A Nanobody Against a BolA-like Protein, Swap by Swap

The target is a BolA-like protein from Pezizomycotina, a large group of fungi; the sequence may be one domain of it.

Target, numbered sequentially: MSASSGVTPESLKALLEEKVGAVHVEIADLSGGCGQMFEAVIVSQQFEKKTTLARHRLVNAALKEQIAAIHAWTPKCHTPEEWEKKKAQA

Starting nanobody, also numbered sequentially: QVQLVEYGGGSVQAGGYLRLSCVASGSDGIFWEMGWYRQAPGKERELVASIFKSGGANYADSVKGRFTISRDNAKNTVYLQMNSLKPEDTAVYYCAALESIFDEDDYWGQGTQVTVSS

Backbone model:
Amino acid sequence: MSASSGVTPESLKALLEEKVGAVHVEIADLSGGCGQMFEAVIVSQQFEKKTTLARHRLVNAALKEQIAAIHAWTPKCHTPEEWEKKKAQA
Amino acid sequence: QVQLVEYGGGSVQAGGYLRLSCVASGSDGIFWEMGWYRQAPGKERELVASIFKSGGANYADSVKGRFTISRDNAKNTVYLQMNSLKPEDTAVYYCAALESIFDEDDYWGQGTQVTVSS
Repeated sequence: MSASSGVTPESLKALLEEKVGAVHVEIADLSGGCGQMFEAVIVSQQFEKKTTLARHRLVNAALKEQIAAIHAWTPKCHTPEEWEKKKAQA
Repeated sequence: QVQLVEYGGGSVQAGGYLRLSCVASGSDGIFWEMGWYRQAPGKERELVASIFKSGGANYADSVKGRFTISRDNAKNTVYLQMNSLKPEDTAVYYCAALESIFDEDDYWGQGTQVTVSS
């Protein structure tokens, strides 16, 4: 890894729990541990009755400093109900 | 003023393909996120695919493997290649976008009809 962002899955998870009320968070560092590219599953009741874009805005507001420091951020935002349904279909 | 305009909708037989495009105007910068949503009669609007400035993409499970989202950042244009179309893909397809991570509002196009006949 040539450069690290200083952003970690643990720090992102803590912020999502604190600021977005996430009850389940899965984060993958797709940059081989360099902390530059993350994909995230985020489950929160705060996403209820919101469009995908509105959910992304909520996450952006909570993580704006971290997102600005990395190359790529790809969130997948579900309500707890949506997440249970998605798991039942797997 | 930011405007999103969709192109490429139409009617096609099942098993066919269409390519949608959406051109964003009224901004000097590259959009943070652009994407496609669809709404069939009597149903809620749902995500089809979205793509971030960096190229990361999300797809609805129902379209994975059949649809591909891409973007041309120089033109602020997002594309949706729709292959192996099914009658259940029939819907009005909307382009939507966030200009920056600081946006408190999102932008939507007027929509384009896609009809897939069996």

The structures and the binding outcomes alike are computed, by scoring interfaces that a model generated, and nothing here has been measured.

How does the mutant E33S/L98T/D106E compare with the parent sequence, here the starting nanobody? In the parent, Glu33 in CDR1 packs on the target's Leu53 and His56 and hydrogen-bonds to His56. In CDR3, Leu98 packs on the target's Leu53 and Arg57, and Asp106 packs on Leu53 and forms a salt bridge with Arg57.

Prediction: The mutant is predicted to bind far more weakly, so the parent sequence stays as it is. The model cannot place the new side chains reliably. Ser33 gives up a negative charge beside His56, which may be part of the cost, but three swaps came together and none can be singled out.

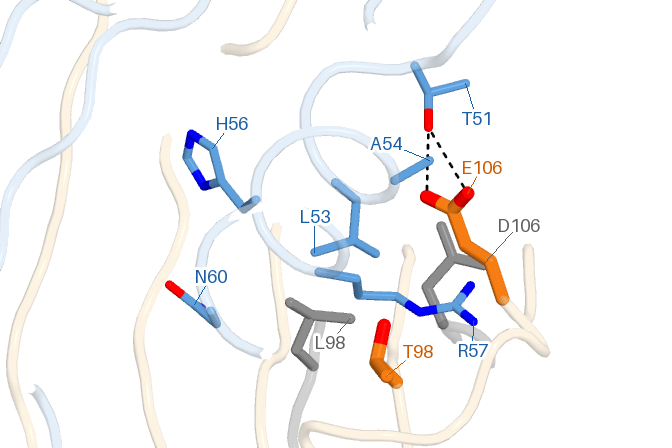
Close-up of L98T and D106E near the target's Leu53 and Arg57, with old side chains gray, new ones orange and target residues blue. Only one of the repeated predictions is pictured each time, with dashes for its possible hydrogen bonds; the description keeps to bonds found in a majority of the models.

What if Glu33 becomes Gln and, in CDR2, Asn58 becomes Arg? The mutant is E33Q/N58R. Glu33 has the contacts just described, while the side chain of Asn58 hydrogen-bonds to the backbone of the target's Pro75.

Prediction: This mutant is much less likely to bind, by the model, and the parent sequence is kept. Again there is no dependable placement to read. Arg58 would bring a positive charge near the target's Lys76, a likely source of repulsion, though E33Q may share the blame.

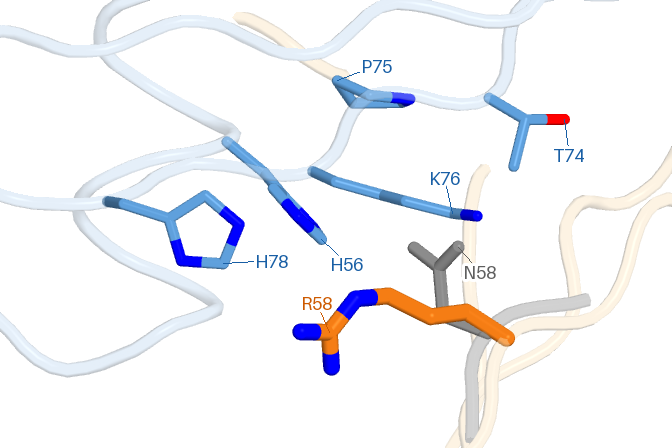
Close-up of N58R, laid onto the earlier design's pose, near the target's Pro75 and Lys76.

Can CDR2 gain from longer, more polar side chains, as in S50N/S54K? Ser50 has only slight contact with the target's His56, and Ser54 packs on its Ala72.

Prediction: Computed binding goes down, and neither swap is carried forward. Yet the contacts look richer. The Lys54 side chain hydrogen-bonds to the backbone of the target's Ile67 and Ile70 and packs on His71, and its backbone pairs with that of Trp73. Asn50 adds a light touch on Thr52, and Gly56 gains a backbone hydrogen bond to Thr74. The only listed loss is Tyr37's packing on Leu53, so the contacts do not really explain the result.

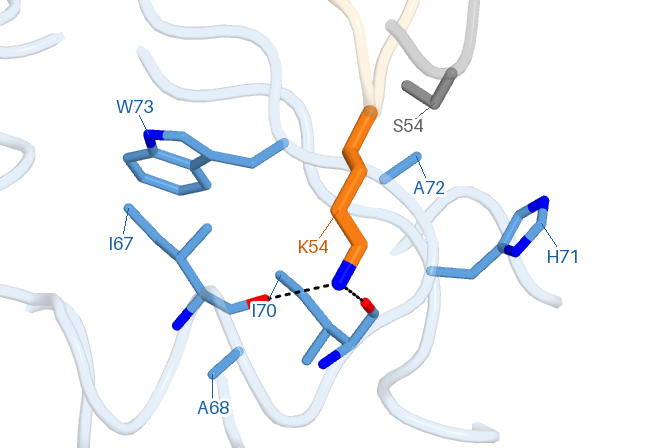
Close-up of S54K near the target's Ile67, Ile70, His71 and Trp73.

Does CDR3 tolerate two Asp residues turned into Leu, in the mutant D103L/D106L? Asp103 lies lightly against the target's Arg57; Asp106 forms the salt bridge with that Arg and packs on Leu53.

Prediction: The pair is predicted to impair binding severely, and the parent sequence stands. No trustworthy pose emerges for either Leu. A neutral side chain cannot form a salt bridge with Arg57, which probably matters here.

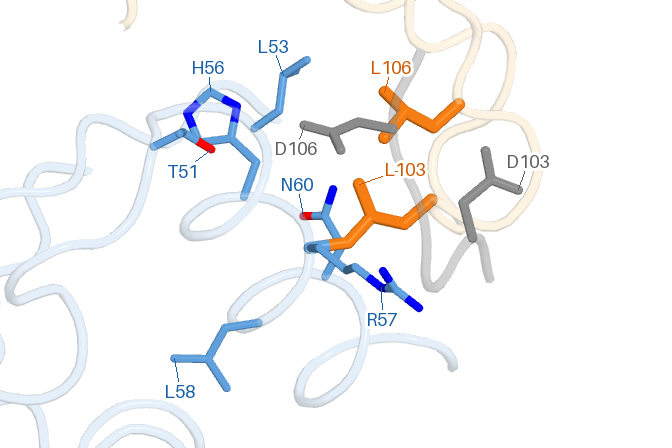
Close-up of D103L and D106L near the target's Leu53 and Arg57.

What does F52R/G56S do in CDR2? Phe52 packs on the target's His56, Thr74 and Pro75, and Gly56 makes slight contact with Thr74.

Prediction: The mutant is predicted to bind far more weakly than the parent sequence, which remains in place. The new residues have no confident position. Arg is charged where Phe offered an apolar ring to Pro75, a plausible reason, although G56S was not tested apart from it.

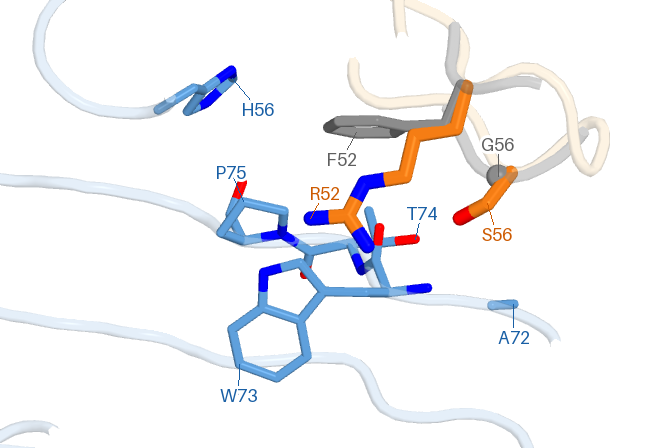
Close-up of F52R and G56S, laid onto the earlier design's pose, near the target's His56, Thr74 and Pro75.

Is a small step in CDR2 compatible with a large one in CDR3, as in S54T/D106W? Ser54 packs on the target's Ala72, and Asp106 holds its salt bridge with Arg57 and its packing on Leu53.

Prediction: Computed binding drops sharply, and the parent sequence is unchanged. The interface cannot be modelled with confidence. Trp is bulky and carries no charge to offer Arg57, so D106W is a reasonable suspect, but S54T is not cleared.

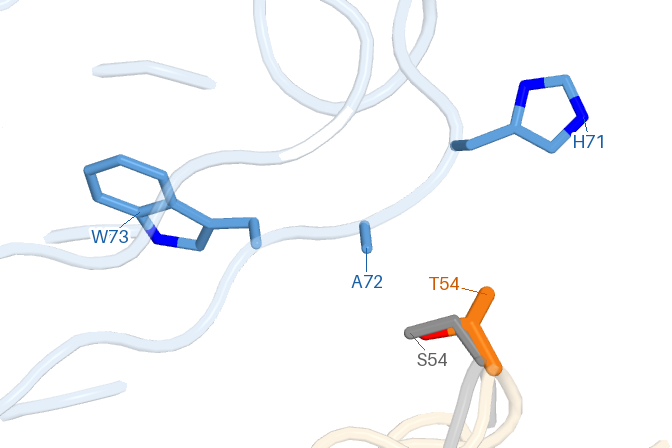
Close-up of S54T, laid onto the earlier design's pose, near the target's Ala72 and Trp73.

How does A57T/F102Y/D105T fare? In CDR2, Ala57 only grazes the target's Thr74. In CDR3, Phe102 packs on Lys64 and Asp105 has slight contact with Arg57.

Prediction: This mutant is predicted to bind more tightly, and all three swaps join the parent sequence. The backbone of Thr57 now hydrogen-bonds to the target's Lys76. Tyr102 still packs on Lys64, and Thr105 still only grazes Arg57. The added hydrogen bond may help, but the three swaps cannot be separated.

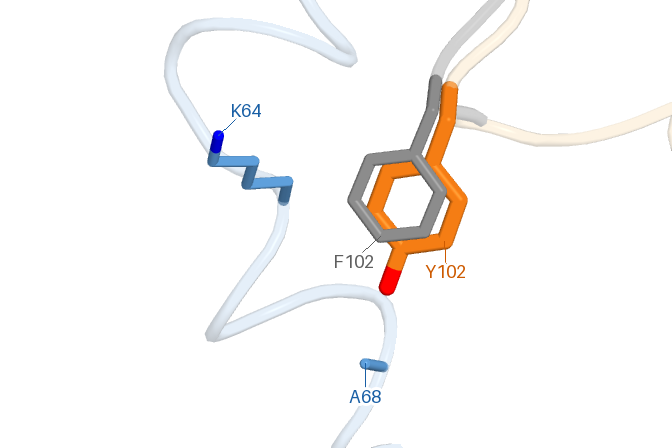
Close-up of F102Y near the target's Lys64 and Ala68.

With those swaps in place, what does W32Y/S54G change? Trp32 in CDR1 packs on the target's Trp73, and Ser54 in CDR2 packs on Ala72.

Prediction: Computed binding goes up, so Tyr32 and Gly54 enter the parent sequence. Tyr32 hydrogen-bonds to the target's Asn60 and packs on it, while Gly54 keeps only light contact with His71 and Ala72. Tyr is smaller than Trp and has a hydroxyl, which may suit polar Asn60. How much Gly54 contributes is unknown.

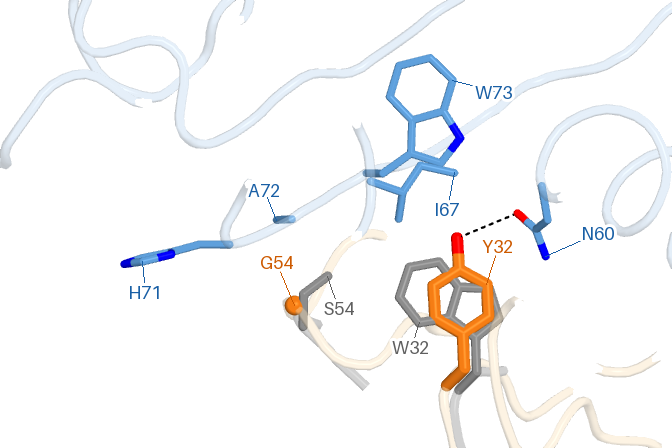
Close-up of W32Y and S54G near the target's Asn60, Ala72 and Trp73.

What follows from G54D/N58D/I101P? Gly54 has its light contacts with the target's His71 and Ala72, and the Asn58 side chain hydrogen-bonds to the backbone of Pro75. Ile101, in CDR3, packs on Asn60, Lys64 and Ile67.

Prediction: The mutant is much less likely to bind, by the model, and the parent sequence keeps its Gly, Asn and Ile. Asp54 packs on Ala72 and Asp58 on Lys76, and Tyr32's side chain gains a hydrogen bond to the backbone of Trp73. Pro101 packs on Asn60 and reaches it with a backbone hydrogen bond, but leaves Lys64 and Ile67. Glu33 no longer packs on His56, and Glu104 loses its backbone hydrogen bond to Arg57. The lost apolar contact with Ile67 may weigh heavily.

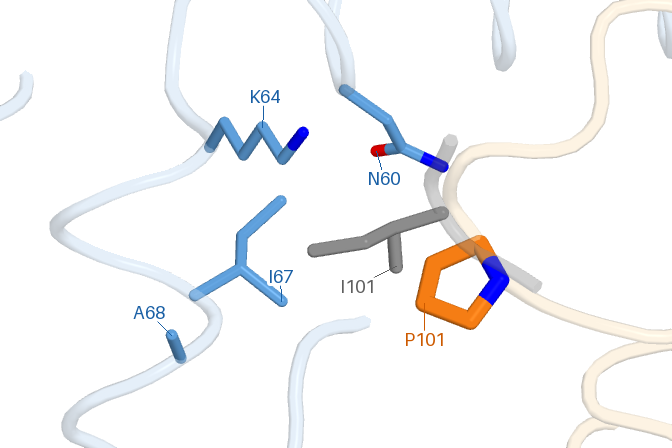
Close-up of I101P near the target's Asn60, Lys64 and Ile67.

And if N58D comes instead with a swap in CDR1, as I30T/N58D? Ile30 has no steady contact with the target, and Asn58 still bonds to the backbone of Pro75.

Prediction: The mutant is predicted to improve binding, and both swaps are carried forward. Asp58 packs on the target's Lys76, where opposite charges should suit each other. Tyr32's side chain gains a hydrogen bond to the backbone of Trp73, while Ile101 stops packing on Lys64. Because N58D is also in the previous mutant, the trouble there more likely came from G54D, I101P or both.

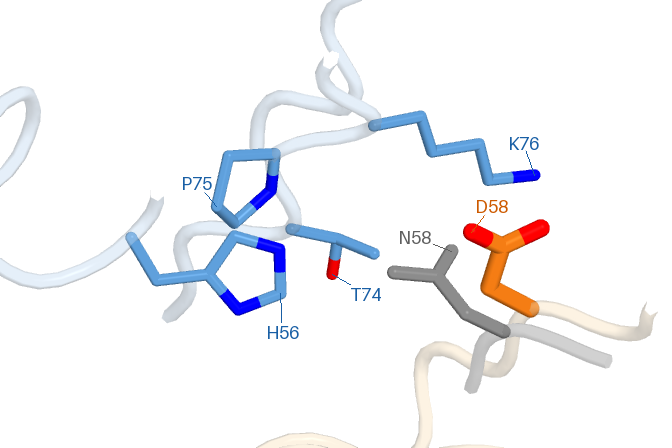
Close-up of N58D near the target's Pro75 and Lys76.

Can the apolar contacts be reshaped with F52H/L98F/Y102L? Phe52 packs on the target's His56, Thr74 and Pro75, Leu98 on Leu53 and Arg57, and Tyr102 now touches Lys64 and Ala68 only lightly.

Prediction: Binding is predicted to be far weaker, and the parent sequence holds. The model settles on no clear pose. Phe is bulkier than Leu and may fit poorly at position 98, but any of the three could be responsible.

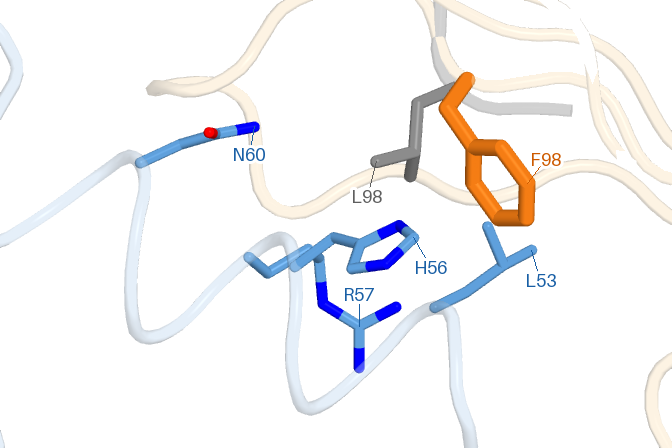
Close-up of L98F, laid onto the earlier design's pose, near the target's Leu53 and Arg57.

What does Y32F/F52V do? The Tyr32 side chain hydrogen-bonds to the backbone of the target's Trp73, and Phe52 makes the contacts already given.

Prediction: Computed binding goes down by a wide margin, and neither swap is kept. The new side chains cannot be placed with confidence. Phe32 lacks the hydroxyl needed for Tyr32's hydrogen bond, a likely loss, while the smaller Val52 may add to it.

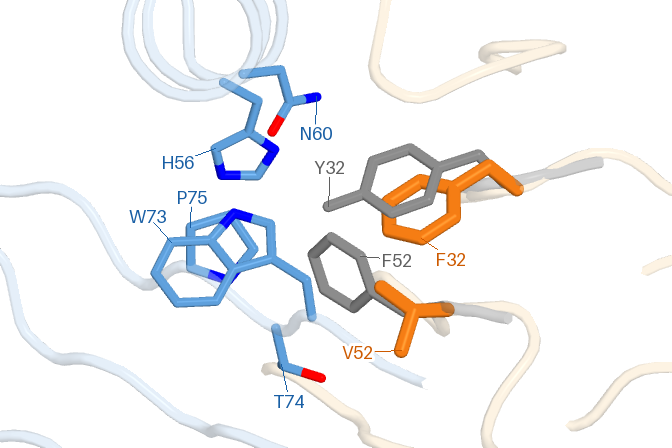
Close-up of Y32F and F52V, laid onto the earlier design's pose, near the target's Trp73, Thr74 and Pro75.

Would aromatic residues serve at two acidic positions, in E33H/D103Y? Glu33 packs on the target's Leu53 and His56 and hydrogen-bonds to His56; Asp103 grazes Arg57.

Prediction: The mutant is predicted to bind much more weakly, leaving the parent sequence intact. No reliable contacts can be listed. Both swaps remove a negative charge from a region holding His56 and Arg57, which probably hurts.

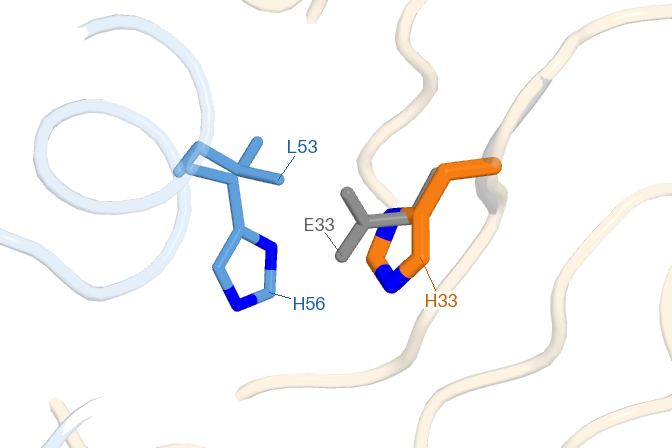
Close-up of E33H, laid onto the earlier design's pose, near the target's Leu53 and His56.

Does L98Y/D103G keep the hold of CDR3? Leu98 packs on the target's Leu53 and Arg57, and Asp103 lies lightly against Arg57.

Prediction: It is far less likely to bind, by the model, and the parent sequence stays. Tyr98 still packs on Leu53 and Arg57, Gly103 still grazes Arg57, and Leu47 gains packing on Thr52. However, Ile101 leaves Asn60 and Glu104 loses its backbone hydrogen bond to Arg57. Tyr is larger and more polar than Leu and may disturb its neighbors, but these modest losses hardly account for so large a drop.

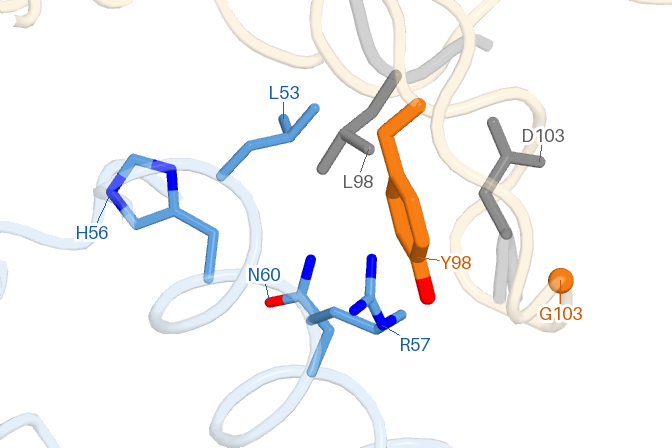
Close-up of L98Y and D103G near the target's Leu53 and Arg57.

What about Y32V/L98R? Tyr32 holds the backbone of the target's Trp73 through its side chain, and Leu98 packs on Leu53 and Arg57.

Prediction: The mutant is predicted to impair binding badly, and nothing is carried forward. Its pose is too uncertain to read. Arg98 would place a positive charge near the target's own Arg57, so repulsion is likely, with the loss of Tyr32's hydroxyl as a second possible cause.

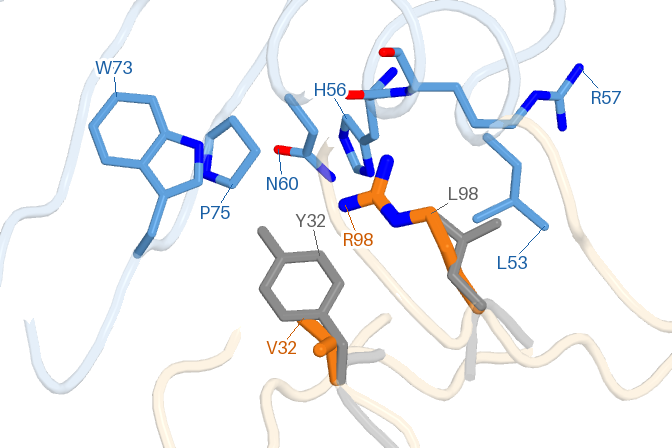
Close-up of Y32V and L98R, laid onto the earlier design's pose, near the target's Leu53, Arg57 and Trp73.

Can G56W/I101E/Y102H build a broader interface? Gly56 grazes the target's Thr74, Ile101 packs on Asn60 and Ile67, and Tyr102 has slight contact with Lys64 and Ala68.

Prediction: Computed binding falls steeply, and the parent sequence is retained. Trp56 does pack on Leu30, Glu39 and Thr74, His102 packs on Lys64 and Ile67, and Tyr32 gains a hydrogen bond to Asn60. Glu101 packs on Ile67 and hydrogen-bonds to Asn60 through its backbone. But Glu33 and Phe52 both lose their packing on His56. A charged Glu against apolar Ile67 is probably unfavorable.

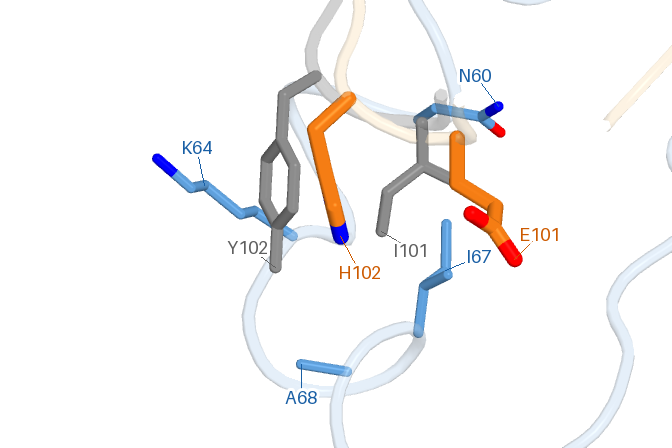
Close-up of I101E and Y102H near the target's Asn60, Lys64 and Ile67.

Finally, what does F52R/I101W do? Phe52 packs on the target's His56, Thr74 and Pro75, and Ile101 on Asn60 and Ile67.

Prediction: The mutant is predicted to bind far more weakly, so the parent sequence is again unchanged. Neither new side chain has a dependable position. Trp is much larger than Ile and may not fit, while F52R, present in an earlier weak mutant too, is equally suspect.

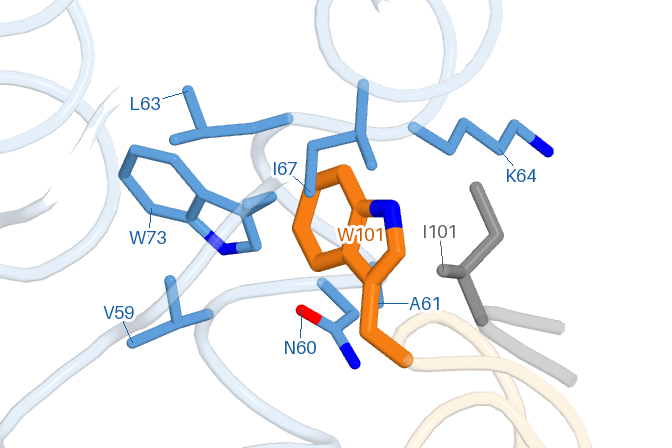
Close-up of I101W, laid onto the earlier design's pose, near the target's Asn60, Lys64 and Ile67.

The overall best is therefore the parent sequence as it now stands, the start plus I30T/W32Y/S54G/A57T/N58D/F102Y/D105T. It is predicted to bind far more tightly than the starting nanobody.

Best design: QVQLVEYGGGSVQAGGYLRLSCVASGSDGTFYEMGWYRQAPGKERELVASIFKGGGTDYADSVKGRFTISRDNAKNTVYLQMNSLKPEDTAVYYCAALESIYDETDYWGQGTQVTVSS

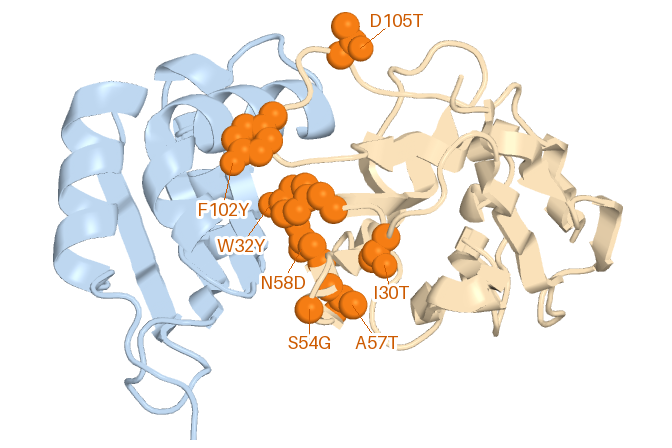
The whole final complex, target pale blue and nanobody pale orange, with the side chains that differ from the start as orange spheres.

What does this target want from a binder? The predictions favor acidic side chains facing its basic residues: Glu33 at His56, Asp106 at Arg57 and Asp58 at Lys76. Every mutant that changes Glu33 or Asp106 is predicted to be much weaker, even where Glu replaces Asp106, though always alongside other swaps.

They also favor apolar side chains of the right size: Phe52 on His56, Thr74 and Pro75, Leu98 on Leu53 and Arg57, and Ile101 on Asn60 and Ile67. Polar, charged, smaller or bulkier replacements all appear in weak mutants, but never alone.

At position 32, Tyr looks better than Trp, Phe or Val, with the same caution. Gly54 belongs to the best design, while Lys, Thr and Asp there do not help. Tyr37, Asp61, Glu104 and Trp108 also touch the target but were never varied, so their worth is untested.

What to avoid, on these predictions, is positive charge near Arg57 or Lys76, loss of the acidic contacts, and trust in contact number alone: S50N/S54K gains several contacts and is still predicted to bind more weakly.